The target is SoxS, a superoxide response transcriptional regulator from Enterobacterales: MSHQEIINTLTAWIDEHIDQPMNIDVVAKKSGYSKWYLQRMFRTVKRQTLGEYIRQRRLLMAAEALRTTERPIFDIAMDYGYVSQQTFSRVFRREFDRTPTDYRQSA

The starting binder is an antibody Fv with heavy and light chains: VH: QVQLVQSGAEVKKPGASVKVSCKASGYTFIYRAIHWVRQAPGQGLEWMGWIEIFRGKKNYTQMFQGRVTMTRDTSISTAYMEVSRLRSDDTAVYYCARQKSGGPGYLYMDVWGKGTTVTVSS VL: QSALTQPPSASGSPGQSVTISCTGTSSDVGNLNYASWYQQHPGKAPKLMIYEVSKRPSGVPDRFSGSKSGNTASLTVSGLQAEDEADYYCSSNYKKDQLVFGGGTKLTVL

This is the structural model for those sequences.
Amino acid sequence: MSHQEIINTLTAWIDEHIDQPMNIDVVAKKSGYSKWYLQRMFRTVKRQTLGEYIRQRRLLMAAEALRTTERPIFDIAMDYGYVSQQTFSRVFRREFDRTPTDYRQSA
Amino acid sequence: QVQLVQSGAEVKKPGASVKVSCKASGYTFIYRAIHWVRQAPGQGLEWMGWIEIFRGKKNYTQMFQGRVTMTRDTSISTAYMEVSRLRSDDTAVYYCARQKSGGPGYLYMDVWGKGTTVTVSS
Amino acid sequence: QSALTQPPSASGSPGQSVTISCTGTSSDVGNLNYASWYQQHPGKAPKLMIYEVSKRPSGVPDRFSGSKSGNTASLTVSGLQAEDEADYYCSSNYKKDQLVFGGGTKLTVL
Repeated sequence: MSHQEIINTLTAWIDEHIDQPMNIDVVAKKSGYSKWYLQRMFRTVKRQTLGEYIRQRRLLMAAEALRTTERPIFDIAMDYGYVSQQTFSRVFRREFDRTPTDYRQSA
Repeated sequence: QVQLVQSGAEVKKPGASVKVSCKASGYTFIYRAIHWVRQAPGQGLEWMGWIEIFRGKKNYTQMFQGRVTMTRDTSISTAYMEVSRLRSDDTAVYYCARQKSGGPGYLYMDVWGKGTTVTVSS
Repeated sequence: QSALTQPPSASGSPGQSVTISCTGTSSDVGNLNYASWYQQHPGKAPKLMIYEVSKRPSGVPDRFSGSKSGNTASLTVSGLQAEDEADYYCSSNYKKDQLVFGGGTKLTVL
């Protein structure tokens, strides 16, 4: 009912499905809200766009996987929706100031 | 560009609490931990702890266990540090600082707030 | 008191080099593989000068250099300038996921 409750439900669903194709069209279809209204609610509650939220969650969950599993970096990148390991590594280095390999191996 | 803006100076009585805010801008707040460091007048730097923003995990130095609470609000990119049961020797400048790199083990602070002076006097 | 010991003061003349030491006093700081150095001018926040023993953040002049040997990290300031007069703090990981500062060194430019 409240915008807060709606966004909490949607973010929980996003987290469960973050390893699948995810964009505003998919979330709008799931929620039944227009893309415009959904973005407006998201900006009000989260102070960011839905696309920004999804990008952040994918990177953060990939980072957790780097340290909680021994899976190849390539496989982690693909699971969290990056088109290539090259793209994943570039984004990771920009945002974490570290390579995925360094991040995995750090104390 | 990247900056941490802290709340203003505070004057408190012994036994009170103080909560200092630290608003981040110019980078993605959720990827990098916030550290809190204090400095008593004429003294050196004293590390108090960090808060990791994504999960809210915290780590405090032993001296501050039970008296310090670090929190954050990701919707406004703001970290908070609260000290309870204040004593006169808690008089210090309190700094927030951004961890240079995301993740554990790389505890370097590349961007600092200007500090918040907290004075505890009777 | 600190697990990192620094001399309380150091001095040098303009154009010379000064080295400030930082020695681990317990196993909790390990071999200082993650040592870092902060510069602080009076009334200002600290500034990161060296991280990961010897790396300089963007914007830090290359006359600031860091090294370590055994359980001692060193900051060397070469081509000493008046603006280098400040307090210098080393820091290290402490018990893996905590951090400790040294007591600080006041660098005076003569």

The site spans two largely helical stretches of the target, around Gln56 to Arg67 and Glu95 to Ser106. It mixes hydrophobic residues such as Leu60 and Phe96 with charged ones such as Glu64, Asp97 and Arg98. The starting binder meets it with its three heavy-chain CDR loops. Residues are numbered sequentially along each chain, without an antibody numbering scheme.

Every structure and binding outcome here is a computed prediction, with no measurement behind it. Each variant is built from and compared with the reference, the best design up to that point.

If we swap in heavy Ile30Ala/Gly102Arg/Gly103Ser, does the binder hold onto the target any differently?

Result: Yes, it is predicted to hold far less well. In the reference, heavy Ile30 in CDR-H1 rests on target Leu60. In CDR-H3, Gly102 makes a backbone hydrogen bond with target Phe96, and Gly103 grazes target Phe96 and Tyr103. The variant cannot be placed reliably. Lost hydrophobic contact or crowding of the loop could be responsible.

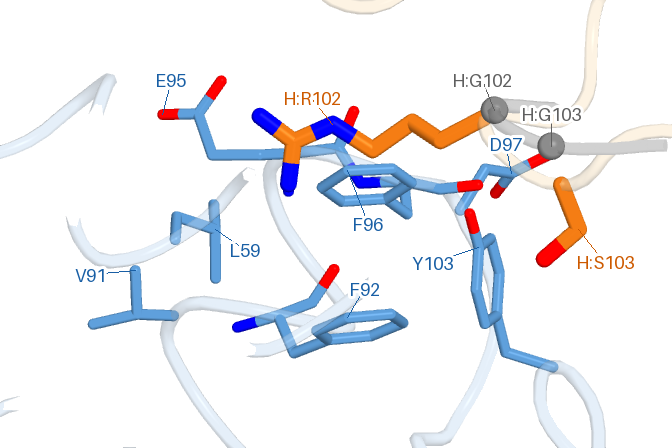
Heavy Gly102Arg/Gly103Ser is overlaid on the reference pose near target Phe96 and Tyr103, with old side chains gray, new ones orange and target residues blue. Dashes in these pictures mark polar contacts in a single prediction; only those that persist from model to model count as bonds in the text.

Is heavy Gly103Thr likely to make the binder stickier toward the target?

Result: No, likely less sticky. The threonine hydrogen-bonds to the backbone of target Phe96 and meets target Tyr103, while heavy Arg32 gains a salt bridge with target Glu95. However, heavy Tyr31 leaves target Phe96, and heavy Ser101 trades its contacts with the target's Asp97 backbone and Arg98 for a bond to the Phe96 backbone. A branched side chain here seems to unsettle its neighbors.

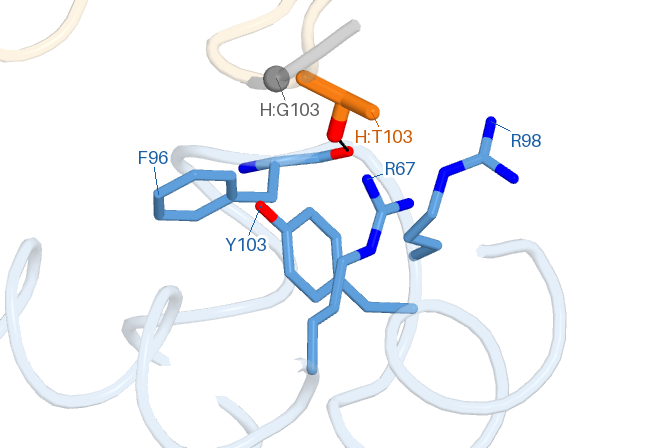
Heavy Gly103Thr is shown with target Phe96, Arg98 and Tyr103.

Would heavy Ile30Leu/Tyr31Asp/Arg55Lys likely compromise the binder's hold on the target?

Result: Yes, likely severely. Heavy Tyr31 normally lies against target Gln56, Leu59, Leu60, Glu95 and Phe96, and heavy Arg55 in CDR-H2 forms a salt bridge with target Glu64. No dependable pose emerges for the variant. Putting a small acid among hydrophobic residues and beside a glutamate is a plausible cause, though the other mutations may contribute.

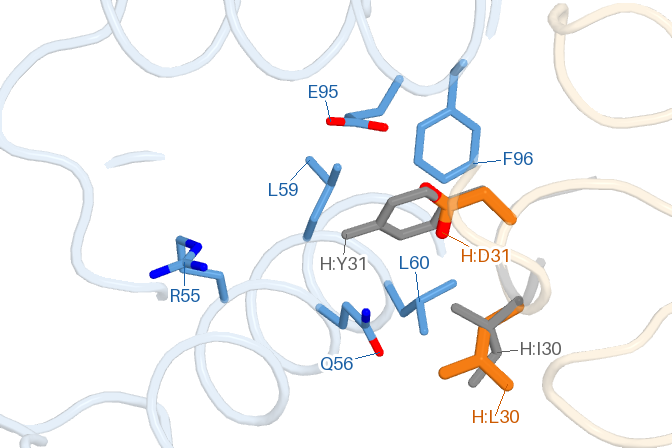
Heavy Ile30Leu/Tyr31Asp is overlaid on the reference pose near target Leu59, Leu60, Glu95 and Phe96.

With heavy Ser101Thr/Tyr106Leu in place, does the binder's hold change?

Result: Yes, it is predicted to hold on better, and this variant becomes the reference. Heavy Thr101 gives up serine's hydrogen bonds to target Asp97 but stays against it and bonds to target Arg98. Heavy Leu106 keeps tyrosine's contact with target Arg98 while dropping target Ser106. The backbone of heavy Pro104 also gains a bond to target Arg67. This comparison cannot apportion the credit.

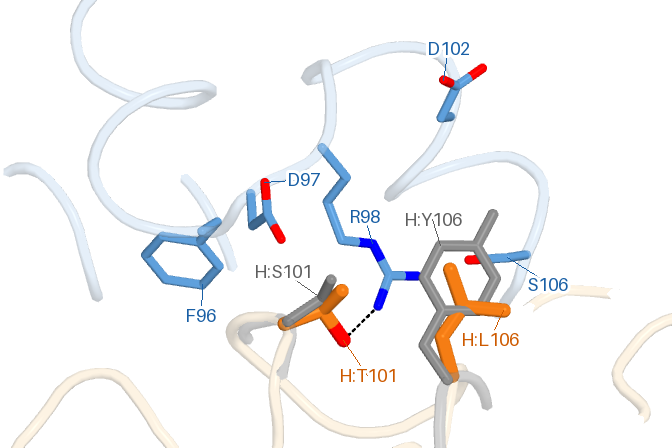
Heavy Ser101Thr/Tyr106Leu is shown with target Asp97, Arg98 and Ser106.

Is heavy Tyr31Phe likely to make the binder stickier?

Result: No, likely about the same, so the reference stays. Phenylalanine touches the same target residues as tyrosine, suggesting that the ring matters more than the hydroxyl. Elsewhere, heavy Thr28 gains a hydrogen bond to target Glu95, and heavy Phe54 slips off target Glu64.

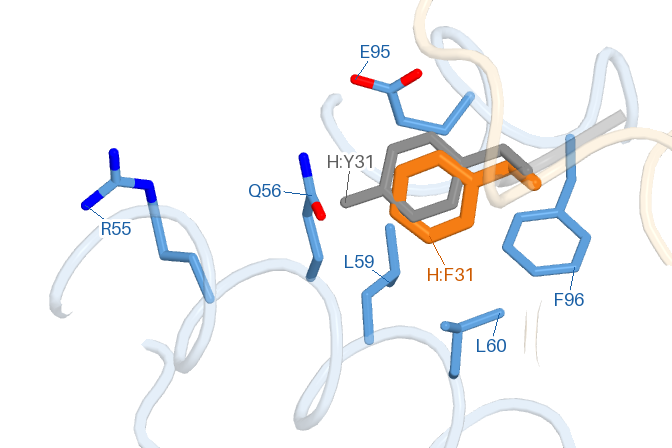
Heavy Tyr31Phe is shown with target Gln56, Leu59, Leu60, Glu95 and Phe96.

Would heavy Ile30Thr/Arg32Lys likely compromise the hold?

Result: Yes, a large loss is predicted. In the reference, heavy Ile30 contacts target Gln56 and Leu60, while heavy Arg32 only brushes target Arg94 and Glu95. The variant's placement is uncertain. Threonine may be too polar beside target Leu60, and lysine lacks arginine's flat hydrogen-bonding tip, but neither effect is isolated.

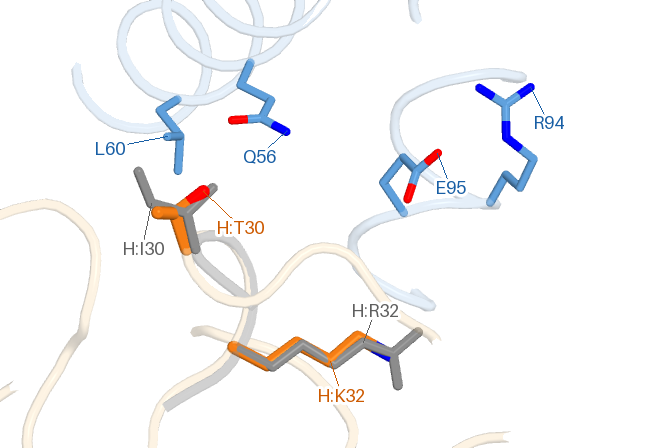
Heavy Ile30Thr/Arg32Lys is overlaid on the reference pose near target Gln56, Leu60, Arg94 and Glu95.

If we swap in heavy Ile30Asp, does the binder hold on any differently?

Result: Yes, its modelled hold is far weaker. The binder adopts a different pose, in which the aspartate forms a salt bridge with target Arg57 and the old contacts with target Gln56 and Leu60 are gone. A charge pair is apparently a poor substitute for hydrophobic contact here.

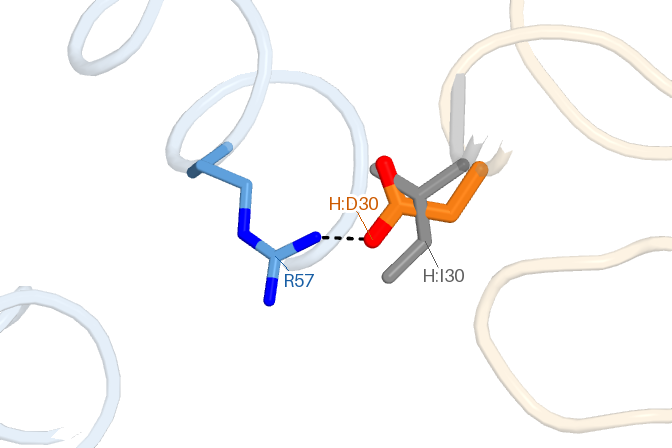
Heavy Ile30Asp is shown with target Arg57, the reference being overlaid on the variant's pose.

Is heavy Thr101Ser likely to make the binder stickier?

Result: Yes, likely stickier, and this becomes the reference. Serine recovers a hydrogen bond to target Asp97 and lets go of target Arg98. Heavy Arg32 gains a salt bridge with target Glu95, while heavy Tyr31 leaves target Phe96. The backbone bonds of heavy Gly102 and Pro104 move to target Glu95 and Arg98, respectively. The smaller side chain may let the loop settle more comfortably. This design differs from the start only by heavy Tyr106Leu, so that mutation is favorable by itself, although its contacts do not show why.

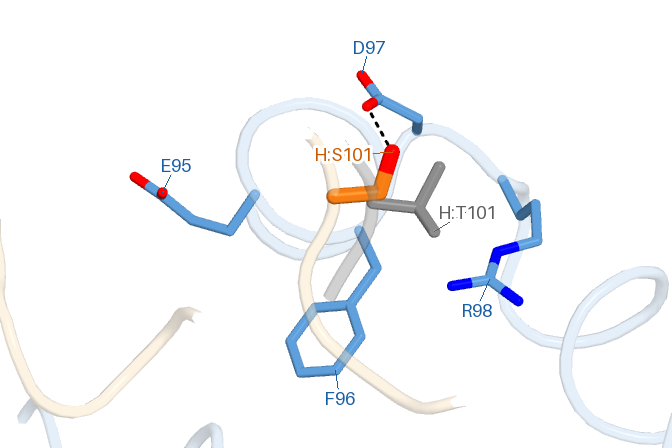
Heavy Thr101Ser is shown with target Glu95, Asp97 and Arg98.

Would heavy Phe54Trp/Arg55Thr/Gly103Pro likely compromise the hold?

Result: Yes, likely by a wide margin. In the reference, heavy Phe54 in CDR-H2 spreads across target Arg57, Leu60, Met61 and Glu64. The variant has no trustworthy pose. Tryptophan adds bulk, threonine cannot keep heavy Arg55's salt bridge, and proline restricts a flexible point in CDR-H3. Any of these could hurt.

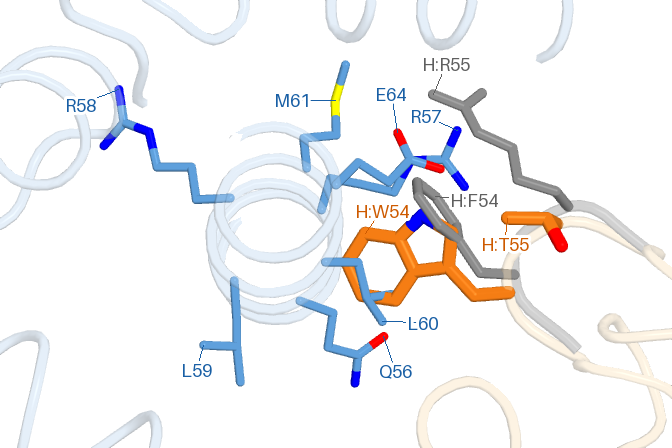
Heavy Phe54Trp/Arg55Thr is overlaid on the reference pose near target Arg57, Leu60, Met61 and Glu64.

Does swapping in heavy Phe54Asn/Gly103Glu/Pro104Trp change the hold?

Result: Yes, the predicted hold falls sharply. Heavy Pro104 had nestled against target Tyr103, its backbone bonded to target Arg98, with heavy Gly103 lightly touching both. The variant cannot be positioned with confidence. It removes the CDR-H2 ring and puts large side chains into a compact part of CDR-H3, so the cause is unresolved.

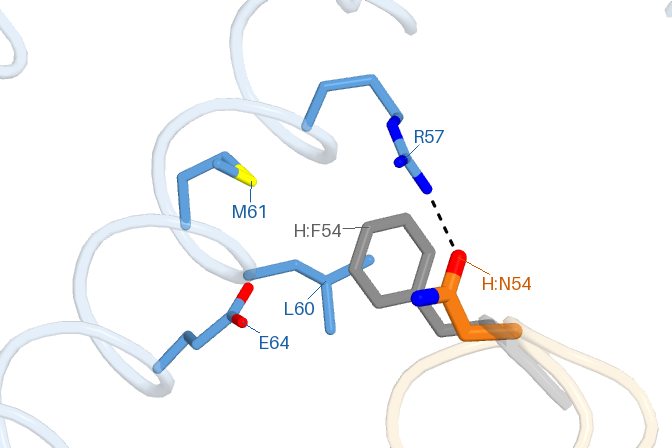
Heavy Phe54Asn is shown with target Arg57, Leu60, Met61 and Glu64.

Is heavy Tyr31Phe/Leu106Arg likely to make the binder stickier?

Result: No, likely far less sticky. Heavy Phe31 keeps tyrosine's contacts. Heavy Arg106 lies against target Arg98 as leucine did, but now brings positive charges together with no compensating salt bridge. Heavy Ser101 loses its hydrogen bond to target Asp97, and heavy Phe54 leaves target Glu64, although heavy Pro104 reaches target Arg67. Since Tyr31Phe was neutral on an earlier reference, the unpaired charge is the likelier suspect.

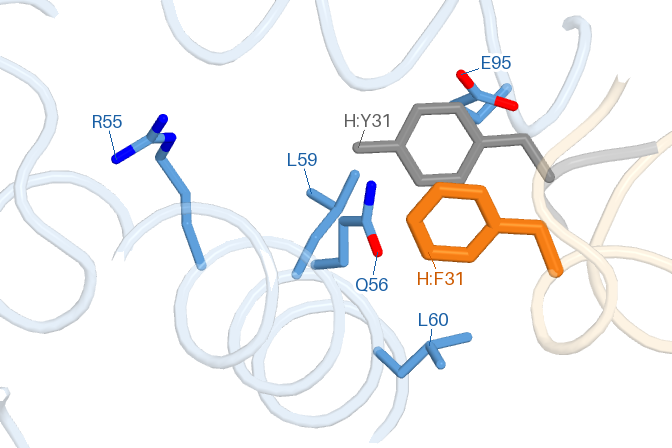
Heavy Tyr31Phe is shown with target Gln56, Leu59, Leu60 and Glu95.

Would heavy Arg32Asn/Phe54Val likely compromise the hold?

Result: Yes, it is expected to weaken greatly, and no reliable pose is found. Asparagine cannot reproduce heavy Arg32's salt bridge with target Glu95. Valine is probably too short to cover the surface around target Leu60 and Met61 as heavy Phe54 does. Either loss could matter.

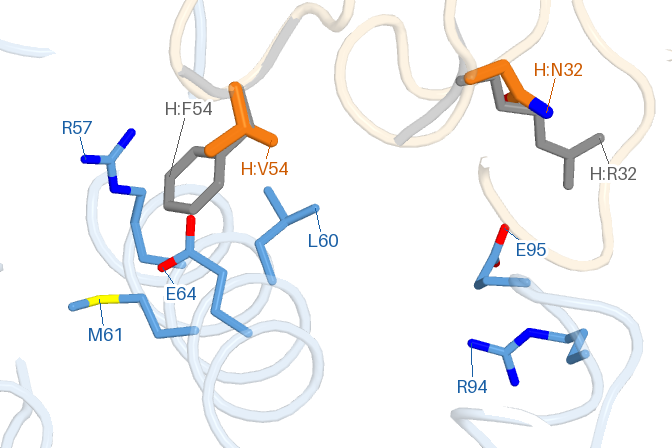
Heavy Arg32Asn/Phe54Val is overlaid on the reference pose near target Leu60, Met61, Glu64 and Glu95.

If we swap in heavy Ile30Val/Gly102Tyr/Leu106Arg, does the binder hold on any differently?

Result: Yes, it is predicted to hold on better, and the three mutations pass into the reference. Heavy Val30 keeps target Leu60 but drops Gln56. Heavy Tyr102 sets a ring against target Leu60, Phe96 and Tyr103, where glycine offered no side chain. Its backbone stays bonded to target Arg98 and switches from target Glu95 to Phe96.

Heavy Arg106 is again close to target Arg98, but this time it also forms a salt bridge with target Asp102. Heavy Tyr31 and Arg32 both gain contact with target Phe96, and Arg32 exchanges its salt bridge with target Glu95 for a hydrogen bond to that residue's backbone. Fuller hydrophobic contact and a partner for the new charge plausibly explain the gain, but no single mutation can claim it.

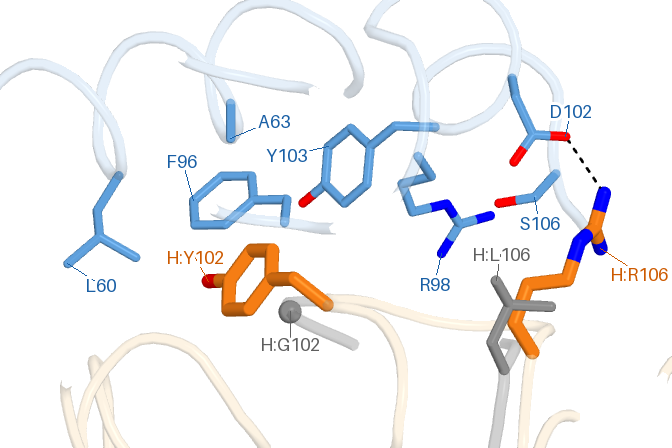
Heavy Gly102Tyr/Leu106Arg is shown with target Leu60, Phe96, Arg98, Asp102 and Tyr103.

Is heavy Phe54Asn/Ser101Arg likely to make the binder stickier?

Result: No, likely much less sticky. Heavy Ser101 had bonded to both the side chain and backbone of target Asp97. Arginine complements that charge but may be too long for such a close approach, while asparagine removes the ring lying on target Leu60 and Met61. With no dependable pose, both explanations remain tentative.

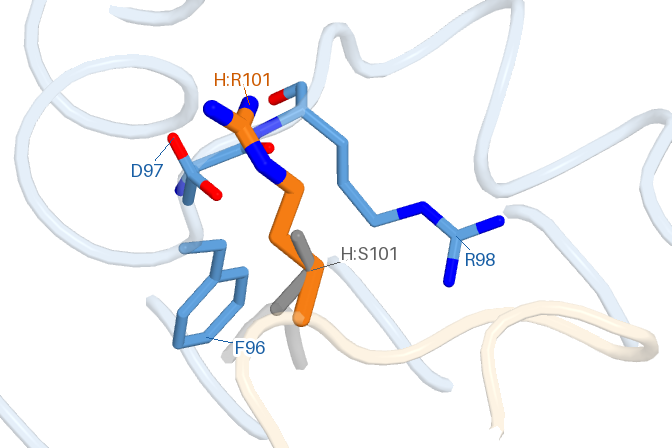
Heavy Ser101Arg is overlaid on the reference pose near target Phe96, Asp97 and Arg98.

Would heavy Ser101Ala/Tyr102Phe/Gly103Asp likely compromise the hold?

Result: Yes, likely badly, and the variant's position is unresolved. Alanine lacks the hydroxyl that serine offers target Asp97. Phenylalanine keeps the ring at heavy position 102 but removes its hydroxyl too. Aspartate adds bulk and charge where glycine skimmed target Arg98 and Tyr103. The individual costs cannot be separated.

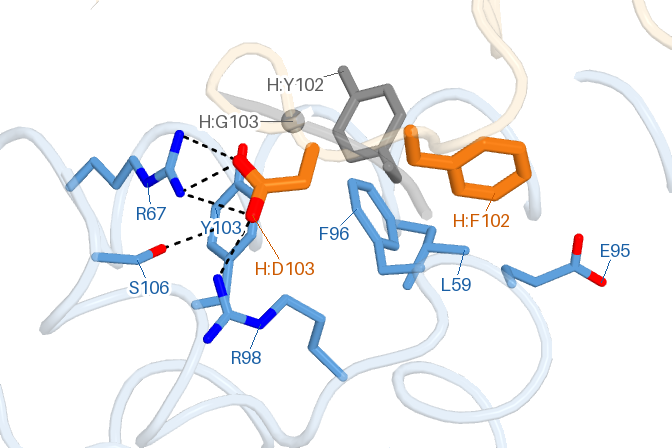
Heavy Tyr102Phe/Gly103Asp is shown with target Phe96, Arg98 and Tyr103.

With heavy Phe54Asp/Arg55Lys/Pro104Ser in place, does the hold change?

Result: Yes, it is predicted to loosen. Heavy Asp54 retains only target Leu60 from the ring's contacts, and heavy Lys55 scarcely reaches target Glu64, losing the salt bridge. Heavy Ser104 gains a hydrogen bond to target Arg67 and keeps the backbone bond to Arg98, but gives up target Tyr103 and Ser106. Heavy Arg32 also leaves target Phe96. The new bond appears insufficient to offset these losses.

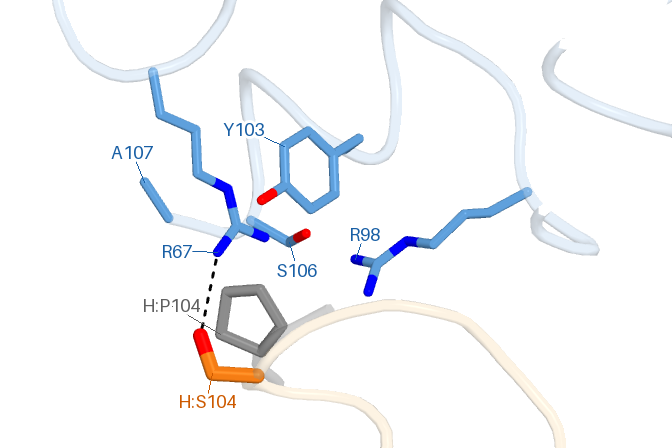
Heavy Pro104Ser is shown with target Arg67, Arg98, Tyr103 and Ser106.

Is heavy Phe54Val/Arg55Leu likely to make the binder stickier?

Result: No, likely far less sticky. Heavy Val54 reaches only target Leu60, and heavy Leu55 finds no lasting partner. Heavy Val30 and Arg32 also lose target Leu60 and Phe96, respectively. Removing heavy Arg55 ends its closeness to the like-charged target Arg57, but any relief seems outweighed by losing the ring and the salt bridge to target Glu64.

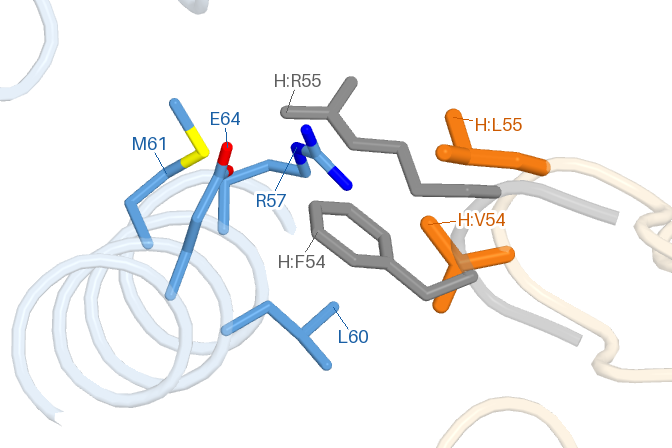
Heavy Phe54Val/Arg55Leu is shown with target Arg57, Leu60, Met61 and Glu64.

Would heavy Phe54Leu likely compromise the hold?

Result: Yes, likely severely. Leucine keeps target Leu60 but misses Arg57, Met61 and Glu64. Heavy Val30 and Arg32 again lose their contacts with target Leu60 and Phe96, although heavy Arg55 moves clear of target Arg57. This single mutation suggests that hydrophobicity alone is not enough: the broad, flat ring seems to cover the helix and steady the neighboring loop.

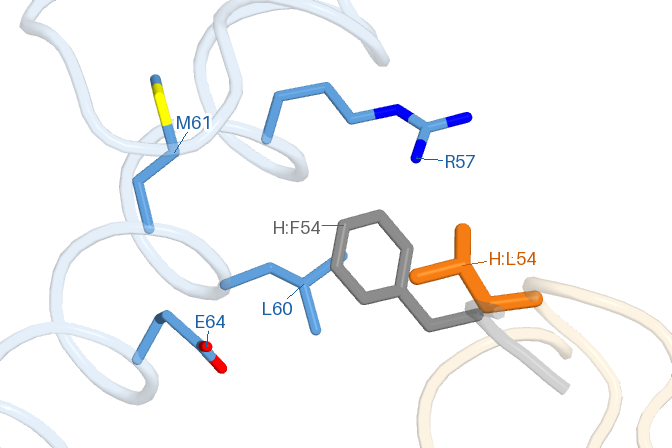
Heavy Phe54Leu is shown with target Arg57, Leu60, Met61 and Glu64.

The best design overall carries heavy Ile30Val/Gly102Tyr/Tyr106Arg relative to the start, with the light chain unchanged. It is predicted to bind far better than the starting design, and its interface is modelled with confidence.

Its sequence is: VH: QVQLVQSGAEVKKPGASVKVSCKASGYTFVYRAIHWVRQAPGQGLEWMGWIEIFRGKKNYTQMFQGRVTMTRDTSISTAYMEVSRLRSDDTAVYYCARQKSYGPGRLYMDVWGKGTTVTVSS VL: QSALTQPPSASGSPGQSVTISCTGTSSDVGNLNYASWYQQHPGKAPKLMIYEVSKRPSGVPDRFSGSKSGNTASLTVSGLQAEDEADYYCSSNYKKDQLVFGGGTKLTVL

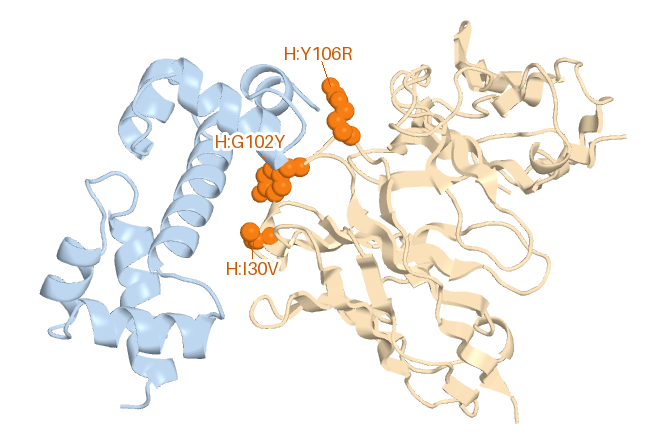
The whole final complex is shown with the target pale blue, the binder pale orange and the side chains that differ from the start as orange spheres.

Against this target, the predictions favor hydrophobic cover around target Leu60 and Phe96. That means phenylalanine at heavy position 54, an aromatic ring at heavy 31, and valine or isoleucine at heavy 30. Tyrosine at heavy 102 extends the cover to target Tyr103, though its benefit is seen only in combination.

Around that core, the favored design pairs heavy Arg55 with target Glu64, heavy Arg32 with the backbone of target Glu95, and heavy Lys100 and Ser101 with target Asp97. At heavy 101, serine is preferred to threonine. Heavy Gly103 and Pro104 keep CDR-H3 compact against the target. At heavy 106, leucine is preferred to tyrosine, while arginine appears acceptable when it can reach target Asp102.

The predictions argue against shrinking heavy Phe54, putting an acid at heavy 30 or adding a side chain at heavy 103. Less certainly, they disfavor an acid at heavy 31, replacing heavy Arg32 or Arg55, and leaving an unpaired positive charge beside target Arg98.